Biochemist: The starting design is a 124-residue nanobody against a bacterial MobA-like NTP transferase domain-containing protein.

The target sequence is: MRRATDGSRLKPRLGPAAEAAVAGVILAAGASSRMGTNKMLLELDGESLVRRAVRRALAAGLAPVVVVIGHEPDRIRAELKDLAVEFVVNPDYTGPTSGSLHRGLNALGPEVGAAVVMLGDMVQVTRETLAMLVAAARGTDAPLVVSRYGDVTAPPLLFRRALFPELLAWTGEGCGKTVVKAHSHEAMYVDRPVALLADVDTPEDFAAAQNSST

The starting nanobody is: EVQLLESGGGEVQPGGSLRLSCAASGFTFSNYDMSWYRQAPGKQREWVSTILSDGHPLYAESVKGRFTISRDNAKNTLYLQMSSLRAEDTAVYYCATNETVIISPWLRLPKIYWGQGTLVTVKP

Here is the predicted structure of the unmutated complex.
């Protein structure tokens, strides 16, 4: 759906003091070979996992959407060529996840006040979870909003720009796990069903995911 | 111009119920996700609930099971049915929506609209 309203007809009542853009940073650079091929390109309900992730980020109103690519970059570009995304290449994709995160964050312009970081092959990330993260961020000035699945925190994660320097200084695996832990006392949490944390690493897991997403 | 006008606030005893309304105008109501936020004195604004344009409701954990968000697209009205109210629910409640301003095919910015608020007081 596209809104036709111009700015001259829309006057904020309370002022939009912190309504900077919320970007989506989709990490899709890694080689995920447990499924026998690139997991990003496996299909669920006729749609590749990376395409599902990107479409859900776009549907949640994240903009810009930056996709960090590395392994088989031309295949990922081809899969997403019709979508309104920006690509960033991480040539060091065999290194830690932080390298891809750094490349994604460094592609964001100054108009971006927060970034939602998510994995391109995370089957169970939903439009609802992304919408909840963005909505929660508007209600607080907390530096991060964390998805929580029972006792487990995991992507998608919303980081305000104030944390970008720490994320850029961090090296490691995961989507900024150390930075999340360091700021857990001031994080806002979005609670989601544990079932949404299910990982798809084997053919058996993929079959189960297809049955639950019908 | 976009207008959001909340009503239905008041004083209530713990365990009581209230229904908030938000009358919307100046935009095609049915095309927008609609949200409730609240702000207690001296605290930050807090997200309460969102109902997506397709009718799917989302809730903050603190209100899940006690509050029900709904919309009447024919009347351009958003509702929040609050039950099992507690002292910590005391706040000014705001209706909100956002539009996406398309700057280019690759850049979309949110523009958020807020109502003036309605006060809910749950007596201690």
């Amino acid at each position: 759906m596209r809104r036709a309203t111009d700015g001259s007809r829309l006057k904020p009542r309370l002022g939009p003091a912190a309504e900077a853009a919320v970007a989506g940073v989709i990490l899709a650079a890694g080689a995920s070979s447990r499924m026998g091929t690139n997991k990003m390109l496996l299909e669920l309900d006729g749609e590749s996992l990376v395409r599902r992730a990107v479409r859900r980020a776009l549907a949640a109103g994240l903009a810009p959407v930056v996709v960090v690519i590395g392994h088989e970059p031309d295949r990922i570009r081809a899969e997403l060529k019709d979508l309104a995304v920006e690509f960033v290449v991480n040539p060091d994709y065999t290194g830690p996840t932080s390298g891809s995160l750094h490349r994604g964050l460094n592609a964001l312009g100054p108009e971006v006040g927060a970034a939602v970081v998510m994995l391109g092959d995370m089957v169970q990330v939903t439009r609802e979870t992304l919408a909840m993260l963005v909505a929660a961020a508007r209600g607080t000035d907390a530096p991060l909003v964390v998805s929580r699945y029972g006792d487990v925190t995991a992507p998608p994660l919303l980081f305000r720009r104030a944390l970008f320097p720490e994320l850029l200084a961090w090296t490691g695996e995961g989507c900024g796990k150390t930075v999340v832990k360091a700021h857990s006392h001031e994080a806002m949490y979005v609670d989601r069903p544990v079932a949404l944390l299910a990982d798809v690493d084997t053919p058996e897991d993929f079959a189960a995911a297809q049955n639950s997403s019908t | 111009e976009v207008q959001l006008l909340e009503s239905g606030g008041g004083e209530v005893q713990p365990g009581g119920s209230l229904r908030l309304s938000c009358a919307a105008s100046g935009f095609t109501f049915s095309n927008y996700d609609m949200s409730w936020y609240r702000q207690a004195p001296g605290k930050q604004r807090e997200w309460v609930s969102t109902i997506l344009s397709d009718g799917h409701p989302l809730y903050a954990e603190s209100v899940k099971g006690r509050f029900t968000i709904s919309r009447d697209n024919a009347k351009n009205t958003l509702y929040l049915q609050m039950s099992s109210l507690r002292a910590e629910d005391t706040a000014v409640y705001y209706c909100a929506t956002n539009e996406t301003v398309i700057i280019s095919p690759w850049l979309r910015l949110p523009k958020i609209y807020w109502g003036q608020g309605t006060l809910v007081t749950v007596k201690p």

How does it sit on the target?

Structural biologist: It has no reliably predicted position. All structures and outcomes here come from computation rather than measurement. Residues are numbered sequentially along each chain, without an antibody numbering scheme.

Biochemist: The first round is N98V, in the binder's CDR3 loop, where the asparagine has no defined partner. Is there any binding penalty?

Structural biologist: Yes, a predicted penalty, so the starting design remains the current lead. Valine removes a polar amide, but the binder still has no clear placement to explain the loss.

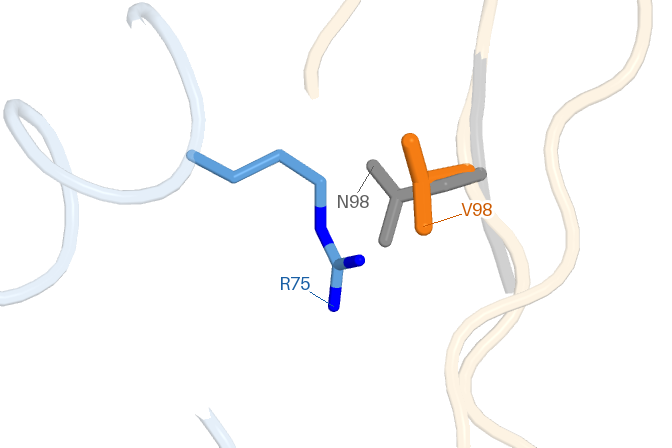
N98V near target R75, with the old binder laid onto the new pose, the old side chain gray, the new one orange and target residues blue. Here and below, any dashes link polar atoms that lie close in one sampled model; the text goes by what most predictions agree on, which may be fewer bonds.

Biochemist: I wonder whether I112Y, also in CDR3 and without an established contact, makes a weaker binder.

Structural biologist: Yes, it is predicted to be weaker. A large aromatic ring may fit less well than the branched isoleucine, though the pose remains uncertain.

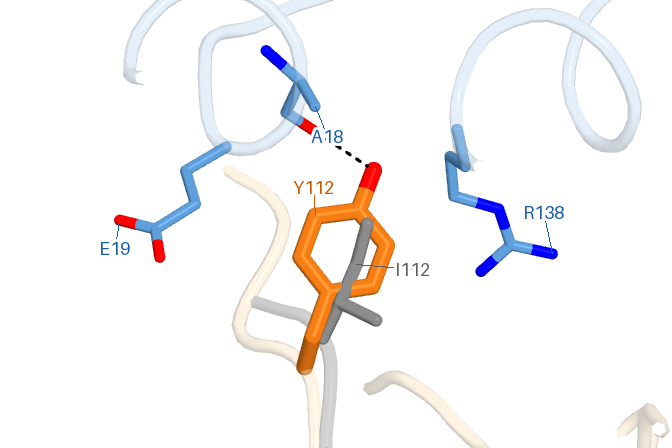
I112Y with target A18, E19 and R138.

Biochemist: Would it bind better or worse with Y32F in CDR1 and L107G in CDR3? Neither original residue has an assignable partner.

Structural biologist: Worse, according to the prediction, and still without a settled pose. One substitution removes a hydroxyl, while the other removes a hydrophobic side chain and frees the backbone. Either could be responsible.

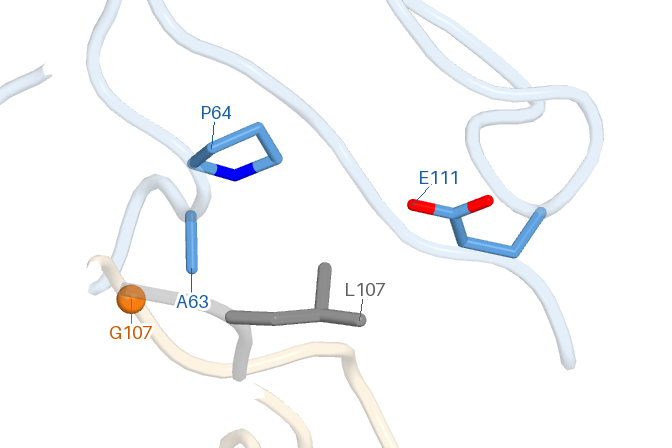
L107G with target A63, P64 and E111.

Biochemist: Does E99R, at a CDR3 glutamate whose contacts are unclear, make the binder stickier?

Structural biologist: No, it is modelled as less sticky. The charge flips from negative to positive, but without a dependable pose I cannot tie that to any target residue.

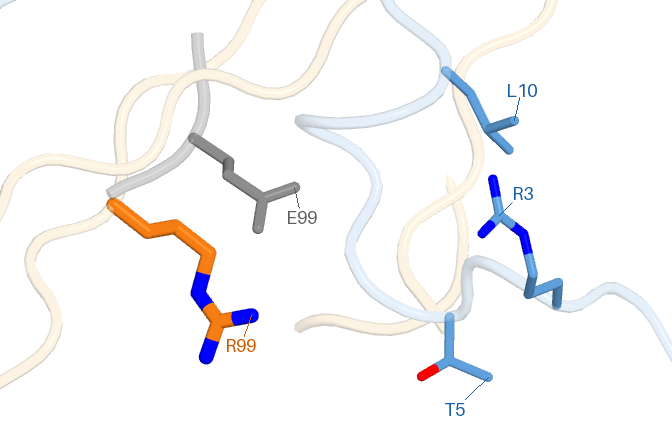
E99R with target R3, T5 and L10.

Biochemist: This round pairs Y32M with L58F in CDR2, again with no defined contacts beforehand. Is it tighter or looser than the current lead?

Structural biologist: Looser, as computed. Position 32 loses an aromatic ring and position 58 gains one. The placement stays ambiguous, and their effects cannot be separated.

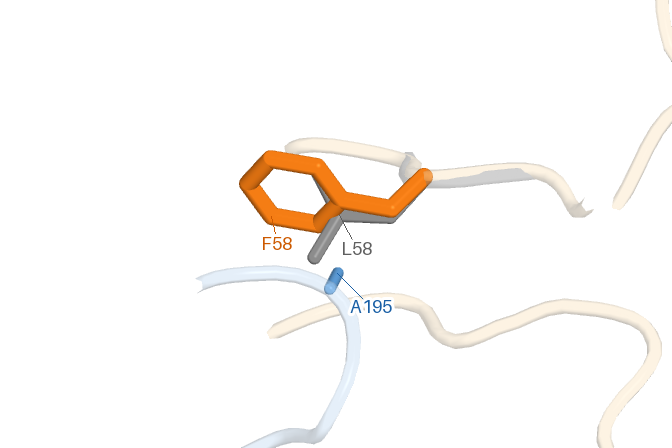
L58F near target A195, with the old binder laid onto the new pose.

Biochemist: Would you expect L107W, replacing that unplaced CDR3 leucine, to loosen the hold?

Structural biologist: Yes, the predicted hold loosens, and no clear pose emerges. Tryptophan offers more hydrophobic surface, but perhaps too much bulk for this position.

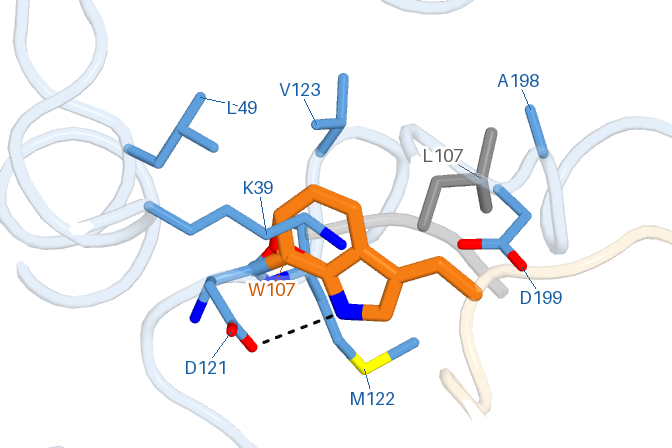
L107W amid target residues including K39, L49, M122 and D199, with the old binder laid onto the new pose.

Biochemist: Binder Y32 still has no identified partner. Any penalty from Y32E alone?

Structural biologist: Yes, a computed penalty. A negative charge may be unwelcome in this part of CDR1, although there are no reliable contacts to show why.

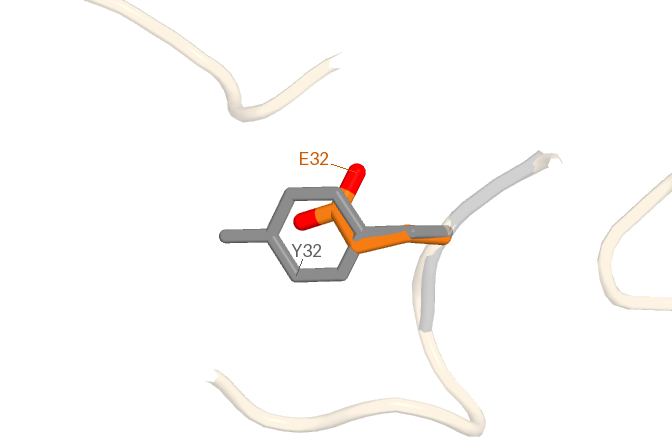
Y32E, with the old binder laid onto the new pose and no target residue close enough to draw.

Biochemist: Could you tell me whether D54K in CDR2 with I102E in CDR3 weakens binding? Both start without defined contacts.

Structural biologist: Yes, predicted binding is weaker, and the pose is unresolved. Either reversing a charge or putting one in place of a hydrophobic residue could be costly. The starting design is still the current lead.

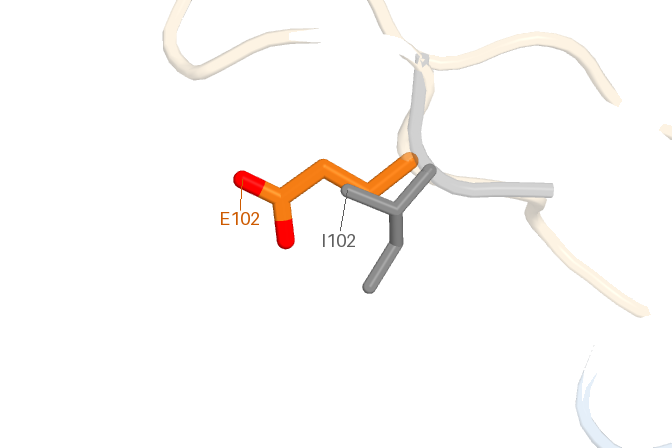
I102E, with the old binder laid onto the new pose and no target residue within drawing range.

Biochemist: Is binding better or worse after H56L, at a CDR2 histidine with no assigned partner?

Structural biologist: Far better in the prediction, and this becomes the current lead. The binder now has a defined pose, with its L56 against E128 in a target helix. Glutamate has nonpolar carbons beneath its charged tip, and leucine may cover those more comfortably than the polar histidine does.

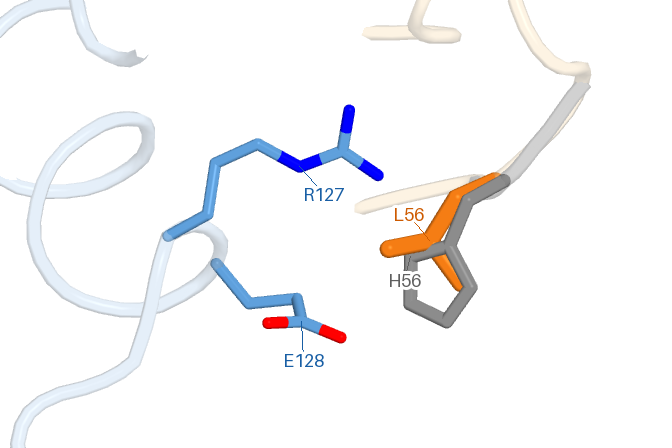
H56L with target R127 and E128.

Biochemist: With L56 in place, binder N98 hydrogen-bonds to and rests against R138 in a target loop. Does N98V make this version stickier?

Structural biologist: Yes, it is predicted to be far stickier, and V98 is kept. Valine loses the hydrogen bond but stays against R138. The pose shifts, and binder L109, P110 and I112 gain contacts with target E111, A20 and A18, respectively. Valine probably lets CDR3 settle more broadly on the target. Since the same substitution hurts the starting design, its benefit appears to depend on L56.

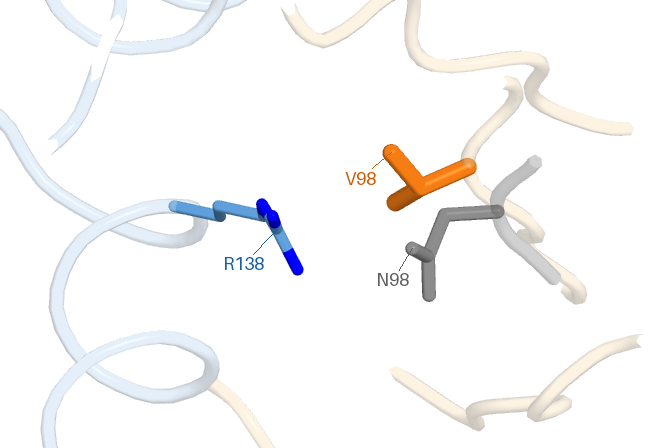
N98V with target R138.

Biochemist: Binder L52, in CDR2, only grazes target R127. Is the L52N variant tighter or looser than the current lead?

Structural biologist: Far looser, as modelled, and the defined pose disappears. Such a light contact hardly explains that. Leucine's shape and hydrophobicity may instead support CDR2 itself, a job the polar asparagine would do poorly.

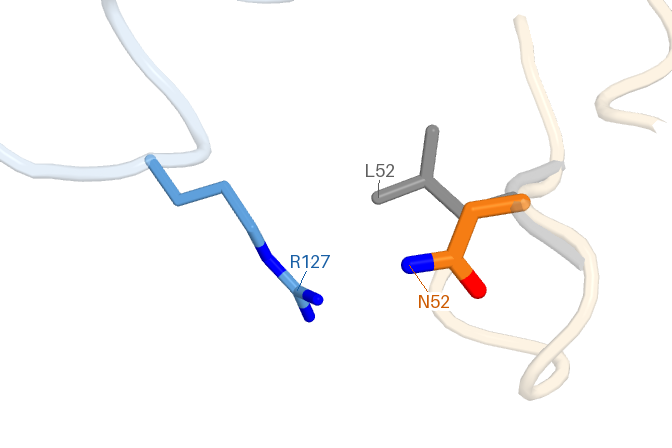
L52N near target R127, with the variant laid onto the earlier design's pose.

Biochemist: Next come L52E and, in CDR3, W106V. The leucine brushes target R127, and the tryptophan lies against target E86. Should the pair loosen the hold?

Structural biologist: Yes, the expected hold loosens greatly, and the binder can no longer be placed. Glutamate might seem a natural partner for arginine, but no dependable salt bridge appears. Disturbing CDR2, losing tryptophan's broad surface, or both could account for it.

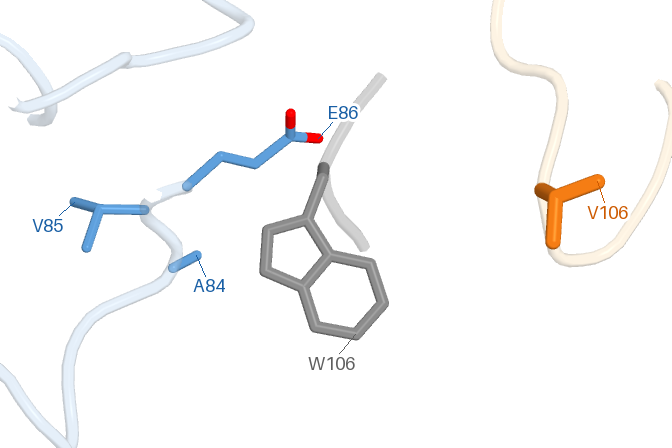
W106V near target A84, V85 and E86, with the variant laid onto the earlier design's pose.

Biochemist: Binder Y32 just reaches target R2, while V101 in CDR3 has no consistent target contact. Any penalty from Y32L with V101I?

Structural biologist: None; it is a predicted bonus, and both join the current lead. The pose shifts, yet neither new residue keeps a contact with the target, so contacts do not explain the gain. The loops may be better arranged, but neither substitution can take the credit alone.

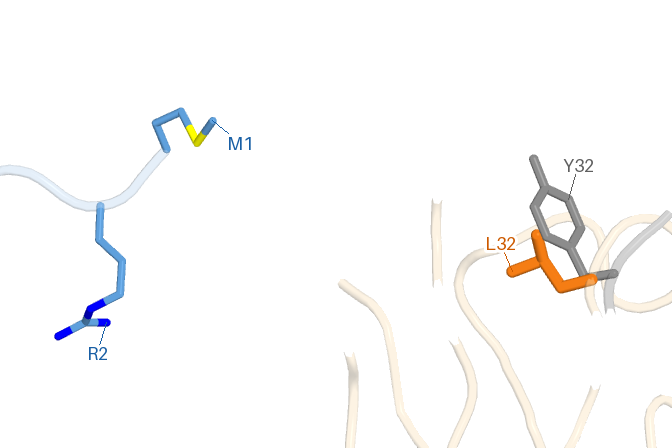
Y32L with target M1 and R2.

Biochemist: In CDR3, V98 rests on target R138, and K111 skims target A18 and E19. I wonder whether V98T with K111T makes a weaker binder.

Structural biologist: Yes, weaker by prediction, so neither is kept. Binder T98 retains the packing and adds a hydrogen bond to R138. Binder T111 lightly meets target A17 and A18, and binder Y113 gains contact with target P16. Threonine is shaped like valine, but its hydroxyl must give up water to pair here, which may cancel the benefit. Losing lysine's charge near target E19 could also matter.

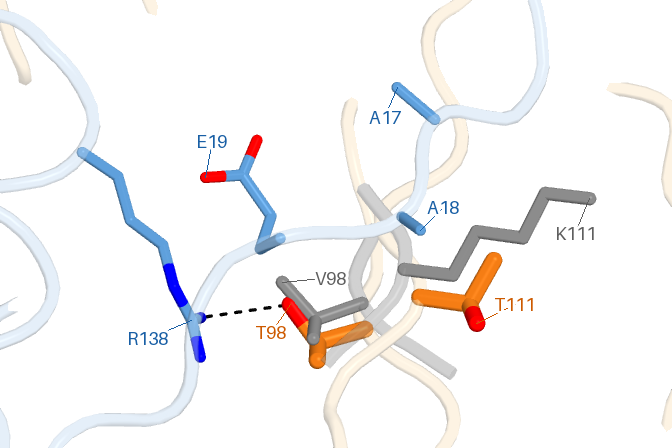
K111T and V98T with target A17, A18, E19 and R138.

Biochemist: Would binding be better or worse with L52F and L107Y? Binder L52 is at the fringe of target R127, and binder L107 now sits against target E111.

Structural biologist: Far worse, the prediction says, with no trustworthy pose left. Both substitutions exchange leucine for a larger, flat ring, so crowding at either site is plausible.

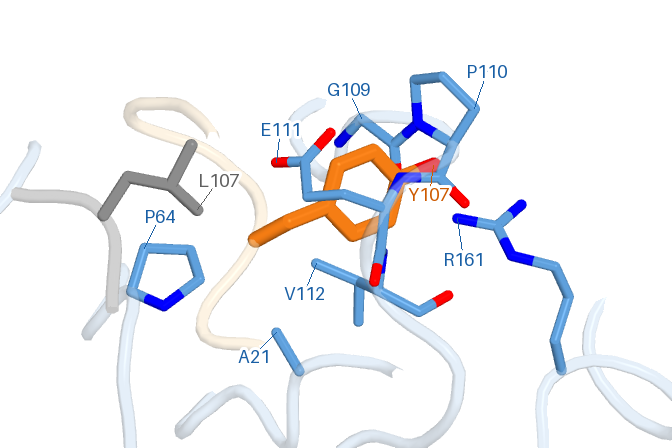
L107Y amid target residues including A21, P64, E111 and R161, with the variant laid onto the earlier design's pose.

Biochemist: Does L52P alone, at that same glancing contact with target R127, make the binder stickier?

Structural biologist: No, it is computed to be far less sticky, and the placement is lost again. Proline restricts the backbone and removes a hydrogen-bond donor. Every variant replacing L52 fares much worse, consistent with leucine shaping CDR2, though only asparagine and proline isolate that position.

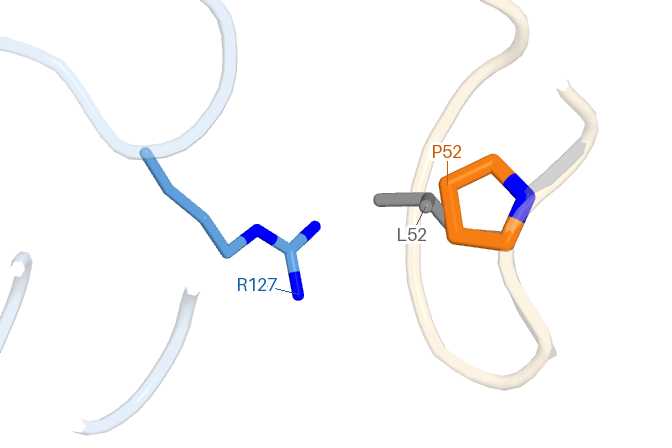
L52P near target R127, with the variant laid onto the earlier design's pose.

Biochemist: Which design ranks best overall?

Structural biologist: The one carrying Y32L, H56L, N98V and V101I. It is predicted to bind far better than the start, with a confidently modelled interface.

Its sequence is: EVQLLESGGGEVQPGGSLRLSCAASGFTFSNLDMSWYRQAPGKQREWVSTILSDGLPLYAESVKGRFTISRDNAKNTLYLQMSSLRAEDTAVYYCATVETIIISPWLRLPKIYWGQGTLVTVKP

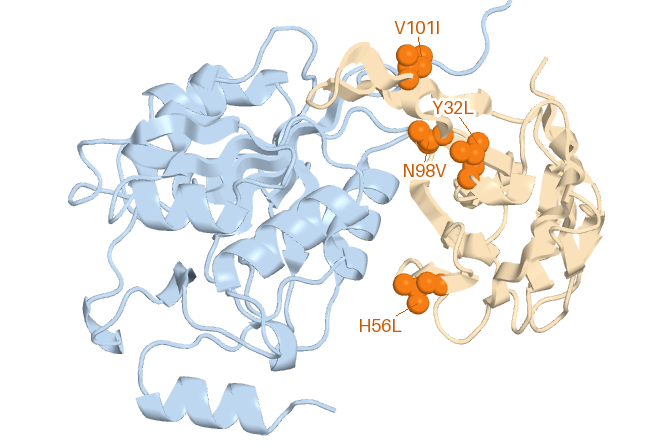
The whole final complex, with the target pale blue, the binder pale orange and side chains that differ from the start as orange spheres.

Biochemist: What does this target want from a binder?

Structural biologist: The predictions favor broad, largely nonpolar packing with a few polar anchors. Along the target's helical face, binder L56 and L58 meet E128, L58 also reaches M132, and binder D54 forms a salt bridge with target R127.

The nanobody framework takes part too. Its W47 covers target M132, A135 and A136, and its Y37 lies against target A135 and R138, hydrogen-bonding to the A135 backbone. Binder Q44 hydrogen-bonds to target T140 and D141, while binder R45 and E61 touch target G139 and D191, respectively.

In CDR3, the favored design sets aliphatic V98 and I112 against target R138, and aromatic W106 against target A84 and V85. Binder L107 and L109 meet target E111, binder R108 meets target A63, and binder L109, P110 and I112 cover the target stretch from A18 to A21.

The clearest predicted preferences are leucine at binder position 56, valine at 98 once that leucine is present, and keeping L52 despite its minimal contact. L32 and I101 are favored as a pair, probably indirectly. The predictions argue against replacing L52, and more tentatively against aromatic bulk at 107. They also give no support for choosing a polar residue at 98 just to gain a hydrogen bond, because charged target residues can be good packing surfaces for nonpolar side chains.